# Designing a minibinder against a Psychrosphaera STAS domain

An aspartate sits near the end of a helix in our target, a STAS domain-containing protein from Psychrosphaera. Its negative charge lies between a tyrosine and a methionine, so a binder meets charged and oily surfaces side by side. Every structure and binding outcome here comes from computation, and none from experiment.

Target sequence: MSELSYKNQFGSIKMTIHENILISEFEGAVSVSIVEFFIKAAKTLIKKINAEKWGYISCSKQAEAATPDAEKLLIQSAHLFYDMGCVQSAYVLTSPIAISQVQKLRASIGIDEPLKNILFDDLQQAKDFILNTLQSYE

Starting binder, 70 residues: NELREFFASLPPEQRPAAFDALQRRVRAILRRMRRRGGGGDDDDDDDDELDEFLSLAYELRKEFMPEFFP

This is the structural model for those sequences.
Amino acid sequence: MSELSYKNQFGSIKMTIHENILISEFEGAVSVSIVEFFIKAAKTLIKKINAEKWGYISCSKQAEAATPDAEKLLIQSAHLFYDMGCVQSAYVLTSPIAISQVQKLRASIGIDEPLKNILFDDLQQAKDFILNTLQSYE
Amino acid sequence: NELREFFASLPPEQRPAAFDALQRRVRAILRRMRRRGGGGDDDDDDDDELDEFLSLAYELRKEFMPEFFP
Repeated sequence: MSELSYKNQFGSIKMTIHENILISEFEGAVSVSIVEFFIKAAKTLIKKINAEKWGYISCSKQAEAATPDAEKLLIQSAHLFYDMGCVQSAYVLTSPIAISQVQKLRASIGIDEPLKNILFDDLQQAKDFILNTLQSYE
Repeated sequence: NELREFFASLPPEQRPAAFDALQRRVRAILRRMRRRGGGGDDDDDDDDELDEFLSLAYELRKEFMPEFFP
């Protein structure tokens, strides 16, 4: 089992791998220290994914919002993930603010596809979507 | 600096291919790290190299493909 986690007074992040999927769970306020840990932990876990192409899920029903500086780091992380082999993302989010921030992030990296197409009700639906997408790269 | 000057000299339509080359270098480093099993002193040098190329790709993309940065 490979789970990495960090929390502070206001929020937390947990991360793990399932098959060829990197899964994160943000909770509460997502500050710079949370995203710094997220990026460091992601690099550690991605090395353990024995595949050239992999998927990402943010299953973050309890995430409220990212701070502006944390948003900038999250945008950077999307570029890093792409360069390291991420071919598809999926989201399980509840907060309207968090959803809006992810929509803004996707626009900032040139993705025109509506977020609703990769926003799911639960982790299993997100996993099924990612696994189906990964099959097209075999 | 040399890589930045190279990117600055490229016609814009050739920039995506140059970024693909940087990405291939990142993926080659990852393949090497995965084959070695990930533990040990040599992995610190691989981690530093990975971080260097990730940062370089990000900063160059920000400068030469700014449509993705407000």

That aspartate is the target's D83. The site also includes its helical neighbours H79, L80, Y82 and M84, a second helix carrying K43 and K47, and the loop from I49 to E52. The binder faces them mainly with its helices 2 and 3.

Each trial makes several substitutions in the incumbent, the best design so far, so explanations of any one substitution's role are inferences.

## Trial 1: L30A/L54M/A57R/R61A

Which is predicted to bind more tightly, this variant or the incumbent?

Result: The incumbent, by far. Binder L30 and L54 cover the target's M84, and binder R61 forms a salt bridge with D83. Shrinking L30 and R61 plausibly sacrifices both oily contact and charge pairing, though the variant cannot be placed reliably enough to check.

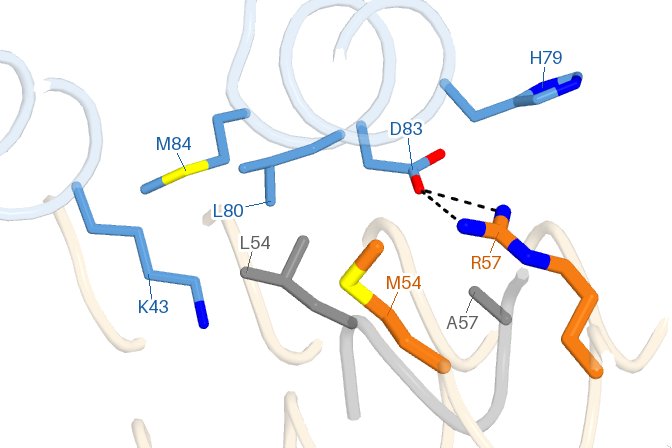
L54M and A57R near target L80, D83 and M84, with old side chains gray, new ones orange and target residues blue. Dashes in these pictures mark polar contacts in a single prediction; the text follows the consensus of the predictions, so the two can differ.

## Trial 2: R27Y/L30I/M33Y/F69T

Is predicted binding tighter or looser after these substitutions?

Result: Much looser, with no dependable pose. The incumbent's R27 hydrogen-bonds to the backbone of target Y82 and D83. Arginine suits the exposed carbonyl oxygens at a helix end, and tyrosine probably cannot reproduce that grip.

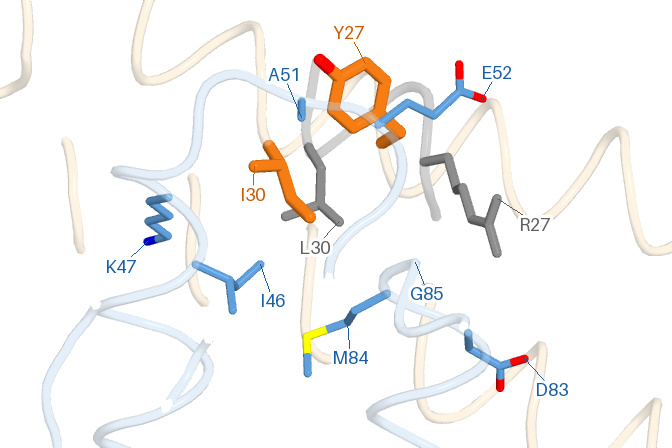
R27Y and L30I beside target E52, D83, M84 and G85.

## Trial 3: Q23R/M33I/E52A/F53L

Would this variant be expected to bind more weakly or more strongly?

Result: More strongly, and it becomes the incumbent. Binder Q23 hydrogen-bonded to target Y82 and D83; R23 instead lies against both, bringing positive charge near the aspartate. Binder I33 keeps methionine's contact with target K47, and binder R61 gains a hydrogen bond to H79. Binder positions 52 and 53 make no lasting contact. Better charge matching may help, but no substitution is isolated.

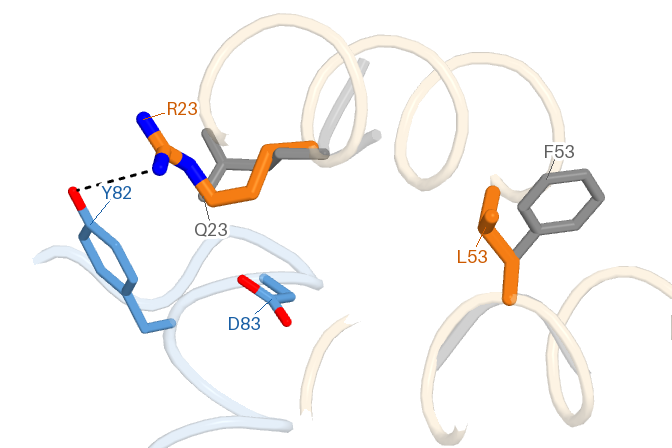
Q23R and F53L, shown with target Y82 and D83.

## Trial 4: R34I/R61E/F68H/F69Y

Is this an upgrade in predicted binding?

Result: No, it is a steep downgrade, and the binder's placement becomes uncertain. Binder R34 donates hydrogen bonds to the backbone of target I46, I49 and A51, which isoleucine's side chain cannot do. Glutamate at binder position 61 would also face a like charge in target D83.

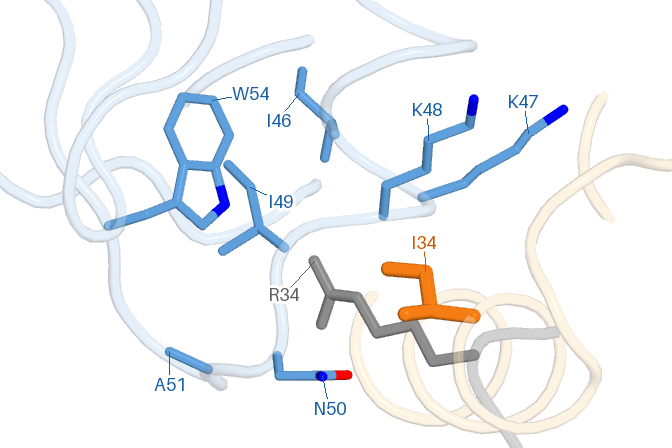
R34I overlaid on the earlier pose, near target I46, I49 and A51.

## Trial 5: R23L/L53Y/A57R/Y58F

Between this variant and the incumbent, which has the tighter modelled binding?

Result: The incumbent, by a wide margin. R23L removes a positive charge beside target D83, and A57R, adding one nearby, evidently does not rescue the set. Y58F removes a hydroxyl from the ring touching target Q76 and H79. Without a trustworthy pose, the cause stays open.

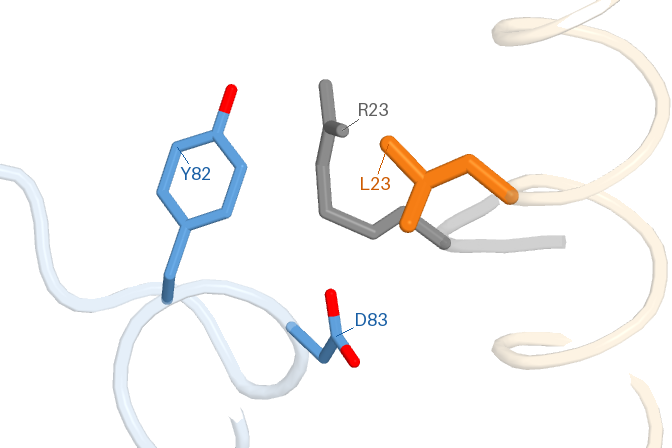
R23L overlaid on the earlier pose, beside target Y82 and D83.

## Trial 6: R23Y/L50E/R61N/P70T

Does computed binding tighten or loosen?

Result: It loosens sharply, and no clear binding arrangement emerges. Binder R23 and R61 both meet target D83, and both become neutral here. Asparagine is also probably too short to reach D83 and H79 as R61 does.

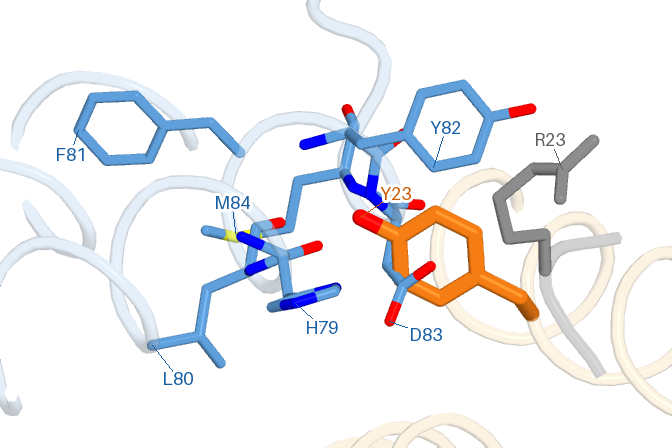
R23Y overlaid on the earlier pose, near target H79, Y82 and D83.

## Trial 7: R34M/D47Q/Y58T/R61N

Should we expect weaker or stronger binding?

Result: Far weaker. Methionine has much of R34's length but cannot donate its hydrogen bonds to the target's loop. D47Q and R61N remove the charges that pair with target K47 and D83. Several polar anchors go together, which may be why the pose is unresolved.

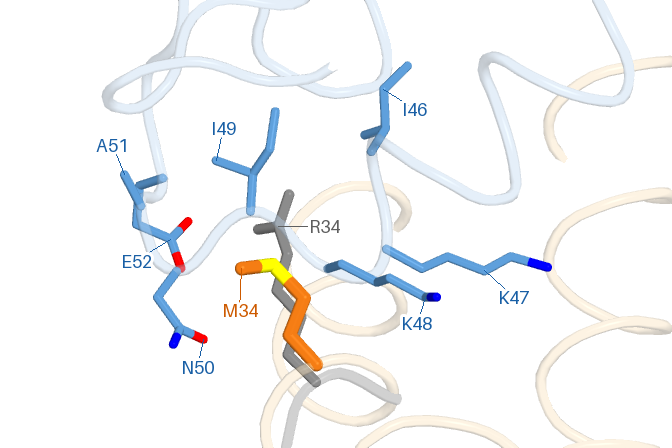
R34M overlaid on the earlier pose, beside target I46, I49 and A51.

## Trial 8: L30Y/R34Y/G38W/L50Q

Does this set improve on the incumbent's predicted binding?

Result: No, it falls far short and yields no credible pose. Tyrosines replace the binder's leucine against target M84 and its arginine at the target's loop, while tryptophan replaces a glycine grazing target K47. These rings may crowd the site.

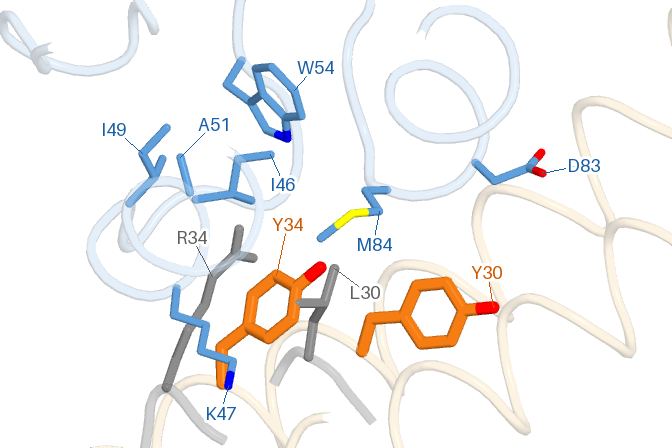
R34Y and L30Y among target I46, I49, A51 and M84.

## Trial 9: R27T/D47I/Y58F/F68Y

Which should hold the target more tightly in the prediction, variant or incumbent?

Result: The incumbent, by a long way. Binder T27 touches target E52 but loses arginine's backbone bond to Y82, and binder I47 only brushes target K47, its salt bridge gone. Binder R31 loses contact with target E52, and R61 its hydrogen bond to H79. Binder F58 keeps tyrosine's contacts and Y68 adds target S108, which apparently cannot offset the polar losses.

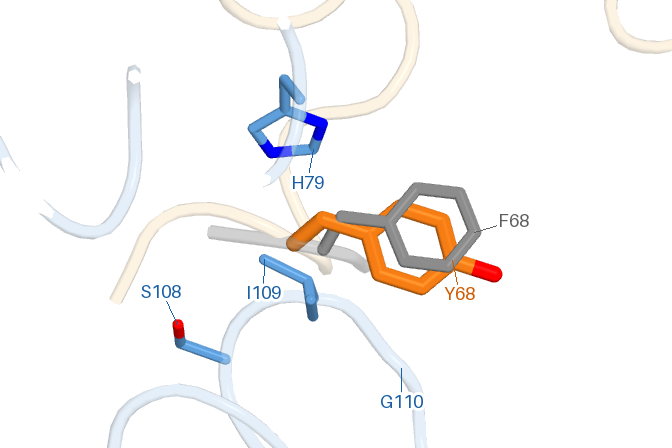
F68Y beside target H79, S108, I109 and G110.

## Trial 10: L30K/R34Q/D47H/L50A

Is modelled binding tighter or looser now?

Result: Much looser, with no settled pose. L30K puts a charge against the target's oily M84, and D47H removes the acid paired with target K47. Glutamine at binder position 34 can donate hydrogen bonds, but may lack the reach and charge to hold the target's loop.

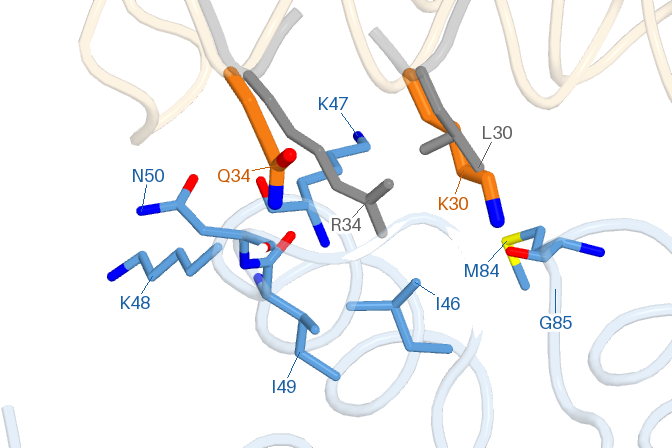
R34Q and L30K overlaid on the earlier pose, near target I46, I49 and M84.

## Trial 11: N1S/R34K/D51E/A57M

Would the predicted hold be weaker or stronger?

Result: Stronger, and all four substitutions carry forward. Binder K34 keeps the backbone bonds to target I49 and A51, gives up the one to I46, and rests against K47. Binder E51 retains the salt bridge to target K43 while its longer chain adds packing. Binder M57 lies against D83, which alanine only grazed; S1 makes no lasting contact.

Binder V26, Y58 and F68 lose contact with target M84, H79 and I109, respectively. The likely benefit is a closer fit that preserves charge.

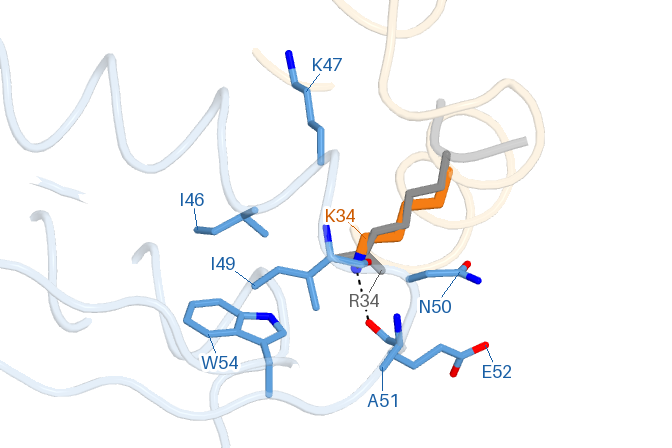
R34K beside target I46, K47, I49 and A51.

## Trial 12: E5R/F6L/D41A/Y58A

Is this variant a step up in computed binding?

Result: Yes, and it becomes the incumbent. Binder positions 5, 6 and 41 have no persistent target contact before or after. Y58A gives up contact with target Q76, and binder R61 loses its hydrogen bond to H79. The contacts do not explain the gain, but the ring at 58 is dispensable in this design.

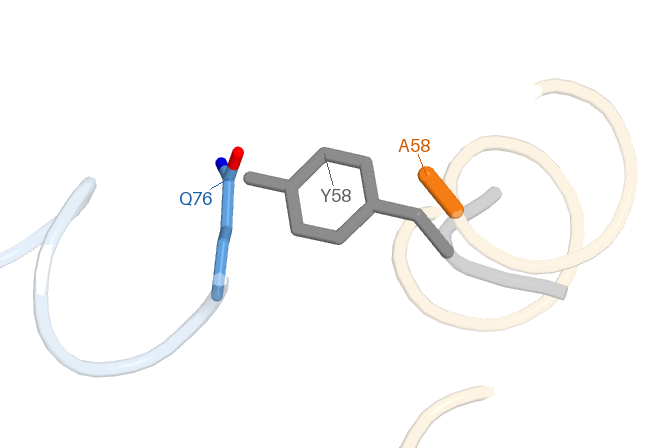
Y58A beside target Q76.

## Trial 13: R23L/I33L/K34R/G37A

Which is expected to bind more tightly, the incumbent or this variant?

Result: The incumbent, by far. Binder R23 by now forms a salt bridge with target D83 and touches Y82; leucine loses both, though it still touches D83. Binder L33 scarcely reaches target K47. Binder R34 regains the backbone bond to I46, apparently too little to compensate.

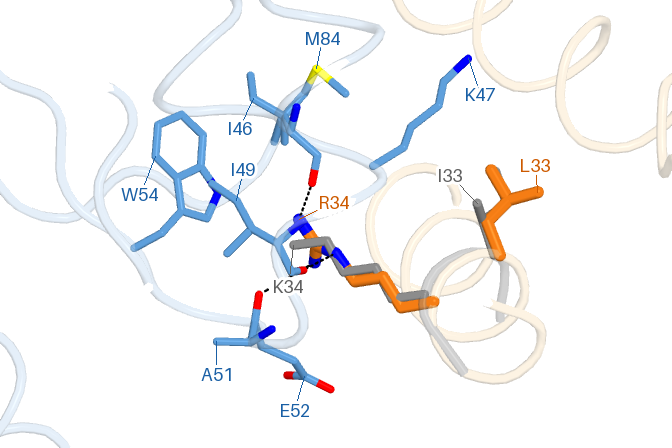
K34R and I33L near target I46, K47, I49 and A51.

## Trial 14: I33R/K34R/L53F/S55A

Tighter or looser predicted binding?

Result: Far looser. Binder R33 adds a hydrogen bond to the backbone of target K47, and R34 keeps the bonds to I49 and A51 while its packing shifts from K47 and I49 to N50 and A51. Binder positions 53 and 55 stay off the interface. The contacts offer no clear explanation, though R33 may be repelled by the target lysine's charge.

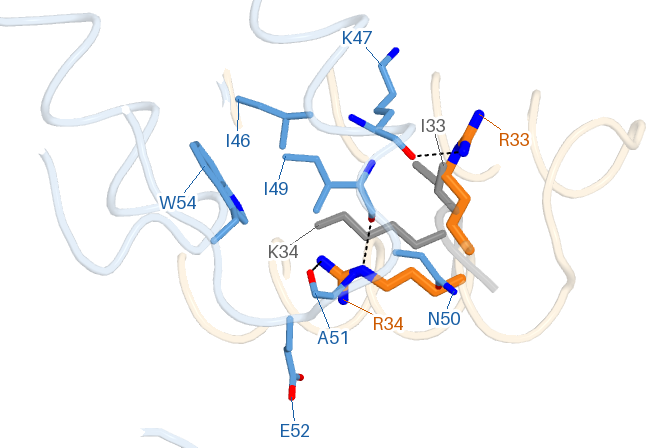
K34R and I33R beside target K47, I49, N50 and A51.

## Trial 15: L30F/R31F/I33D/F69L

Is this variant likely to bind more weakly or more strongly in the model?

Result: Much more weakly, and its position on the target is uncertain. R31F removes the salt bridge to target E52, while phenylalanine at binder position 30 may fit M84 poorly. I33D offers target K47 an opposite charge, but gives up an oily surface for the lysine's stem to rest on.

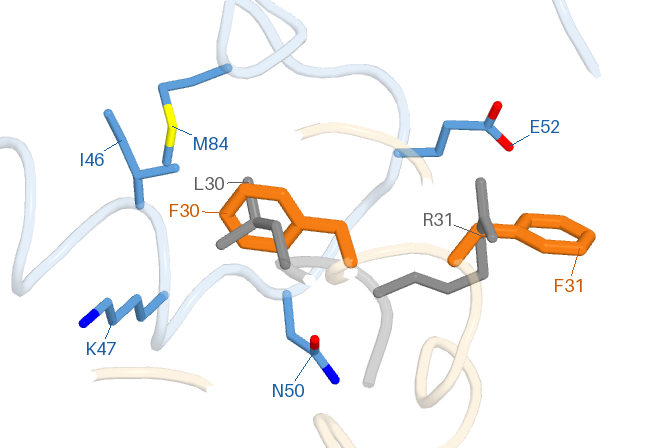
L30F and R31F near target E52 and M84.

## Trial 16: V26L/R27I/L54I/R61A

Do these substitutions upgrade predicted binding?

Result: No, they downgrade it heavily, leaving no reliable pose. The binder loses the side chains that grip the backbone of target Y82 and D83 and pair with D83 from helix 3. L54I also changes the shape presented to target L80 and M84, since isoleucine branches closer to the backbone.

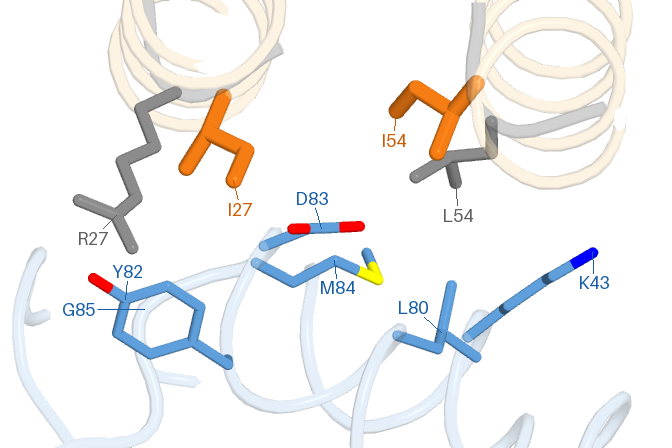
R27I and L54I overlaid on the earlier pose, near target L80, Y82, D83 and M84.

## Trial 17: L22F/L30A/K34R/M65Y

Which has the tighter computed binding, variant or incumbent?

Result: The incumbent, by a large margin. Binder A30 no longer reaches target M84. Binder R34 gains a salt bridge with target E52 and keeps the backbone bond to I49, but loses the one to A51. Binder positions 22 and 65 remain off the interface. Uncovering the methionine is a plausible cost.

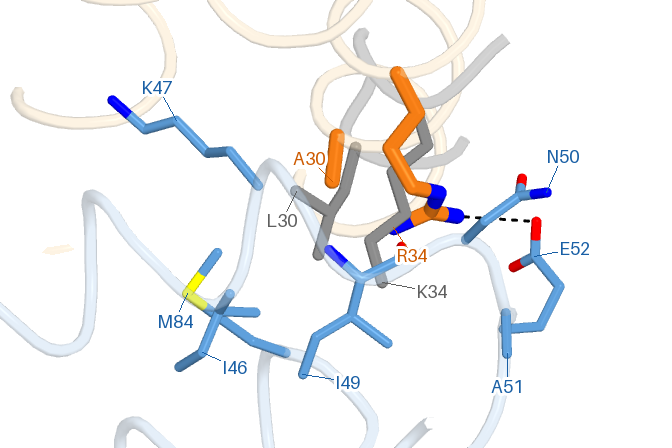
K34R and L30A near target I49, A51, E52 and M84.

## Trial 18: R27Y/E51D/R61D/M65S

Do the predictions show tighter or looser binding?

Result: Much looser, without a convincing pose. R27Y removes the arginine bonded to the target's helix end, and R61D sets an acid against target D83. E51D seems a less likely culprit, since aspartate there paired with target K43 in earlier incumbents.

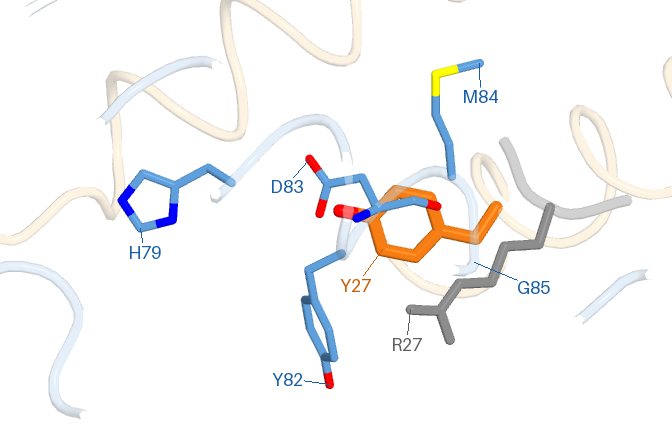
R27Y overlaid on the earlier pose, beside target Y82, D83 and M84.

## Trial 19: R27F/R31E/K34E/L50M

Would binding be predicted to weaken or strengthen?

Result: To weaken greatly, with the pose left undetermined. Binder E31 would face the target's acidic E52, and binder E34 the backbone oxygens of I49 and A51, probably turning attraction into repulsion. Binder F27 has no side-chain donor for the backbone of target Y82 and D83.

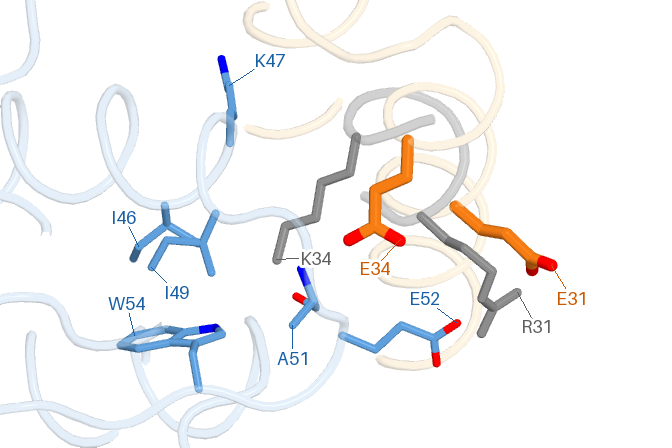
K34E and R31E overlaid on the earlier pose, near target I49, A51 and E52.

## What this target wants

The best design comes from trial 12 and carries the substitutions of trials 3, 11 and 12. It is predicted to bind far better than the start, with a confidently modelled interface.

Final binder: SELRRLFASLPPEQRPAAFDALRRRVRAILRRIKRRGGGGADDDDDDDELEALLSLMAELRKEFMPEFFP

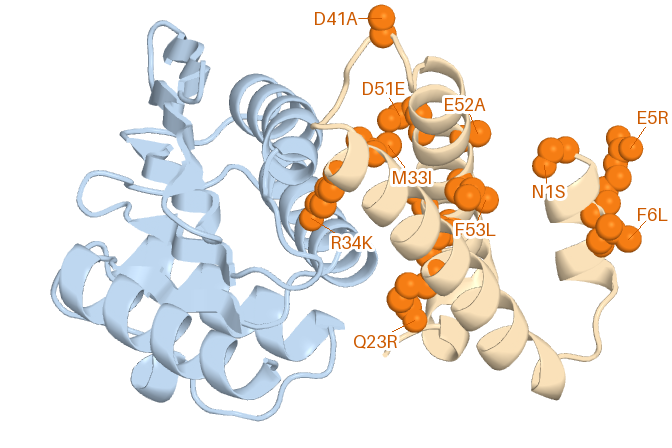
The final complex, with the target pale blue, the binder pale orange and side chains that differ from the start as orange spheres.

The predictions favor long, positively charged side chains at the target's acids and helix ends. Binder R23 and R61 pair with target D83, and binder R31 with target E52. Binder R27 bonds to the backbone of Y82 and D83, and binder K34 to that of I49 and A51. Arginine also makes backbone bonds from position 34, although every set that restored it lost. The target's lysines call for acids: binder D47 for K47 and binder E51 for K43.

Among these charges, the predictions favor leucines at binder positions 30 and 54, covering target M84 and L80. Binder I33 against target K47, M57 against D83 and F69 against H79 complete the packing, while position 58 can be small.

They disfavor neutralizing or reversing the paired charges, putting oily or aromatic side chains at binder positions 27 and 34, and changing the size or shape of L30. Since substitutions always came in groups, these are recurring patterns, and each residue's own contribution remains uncertain.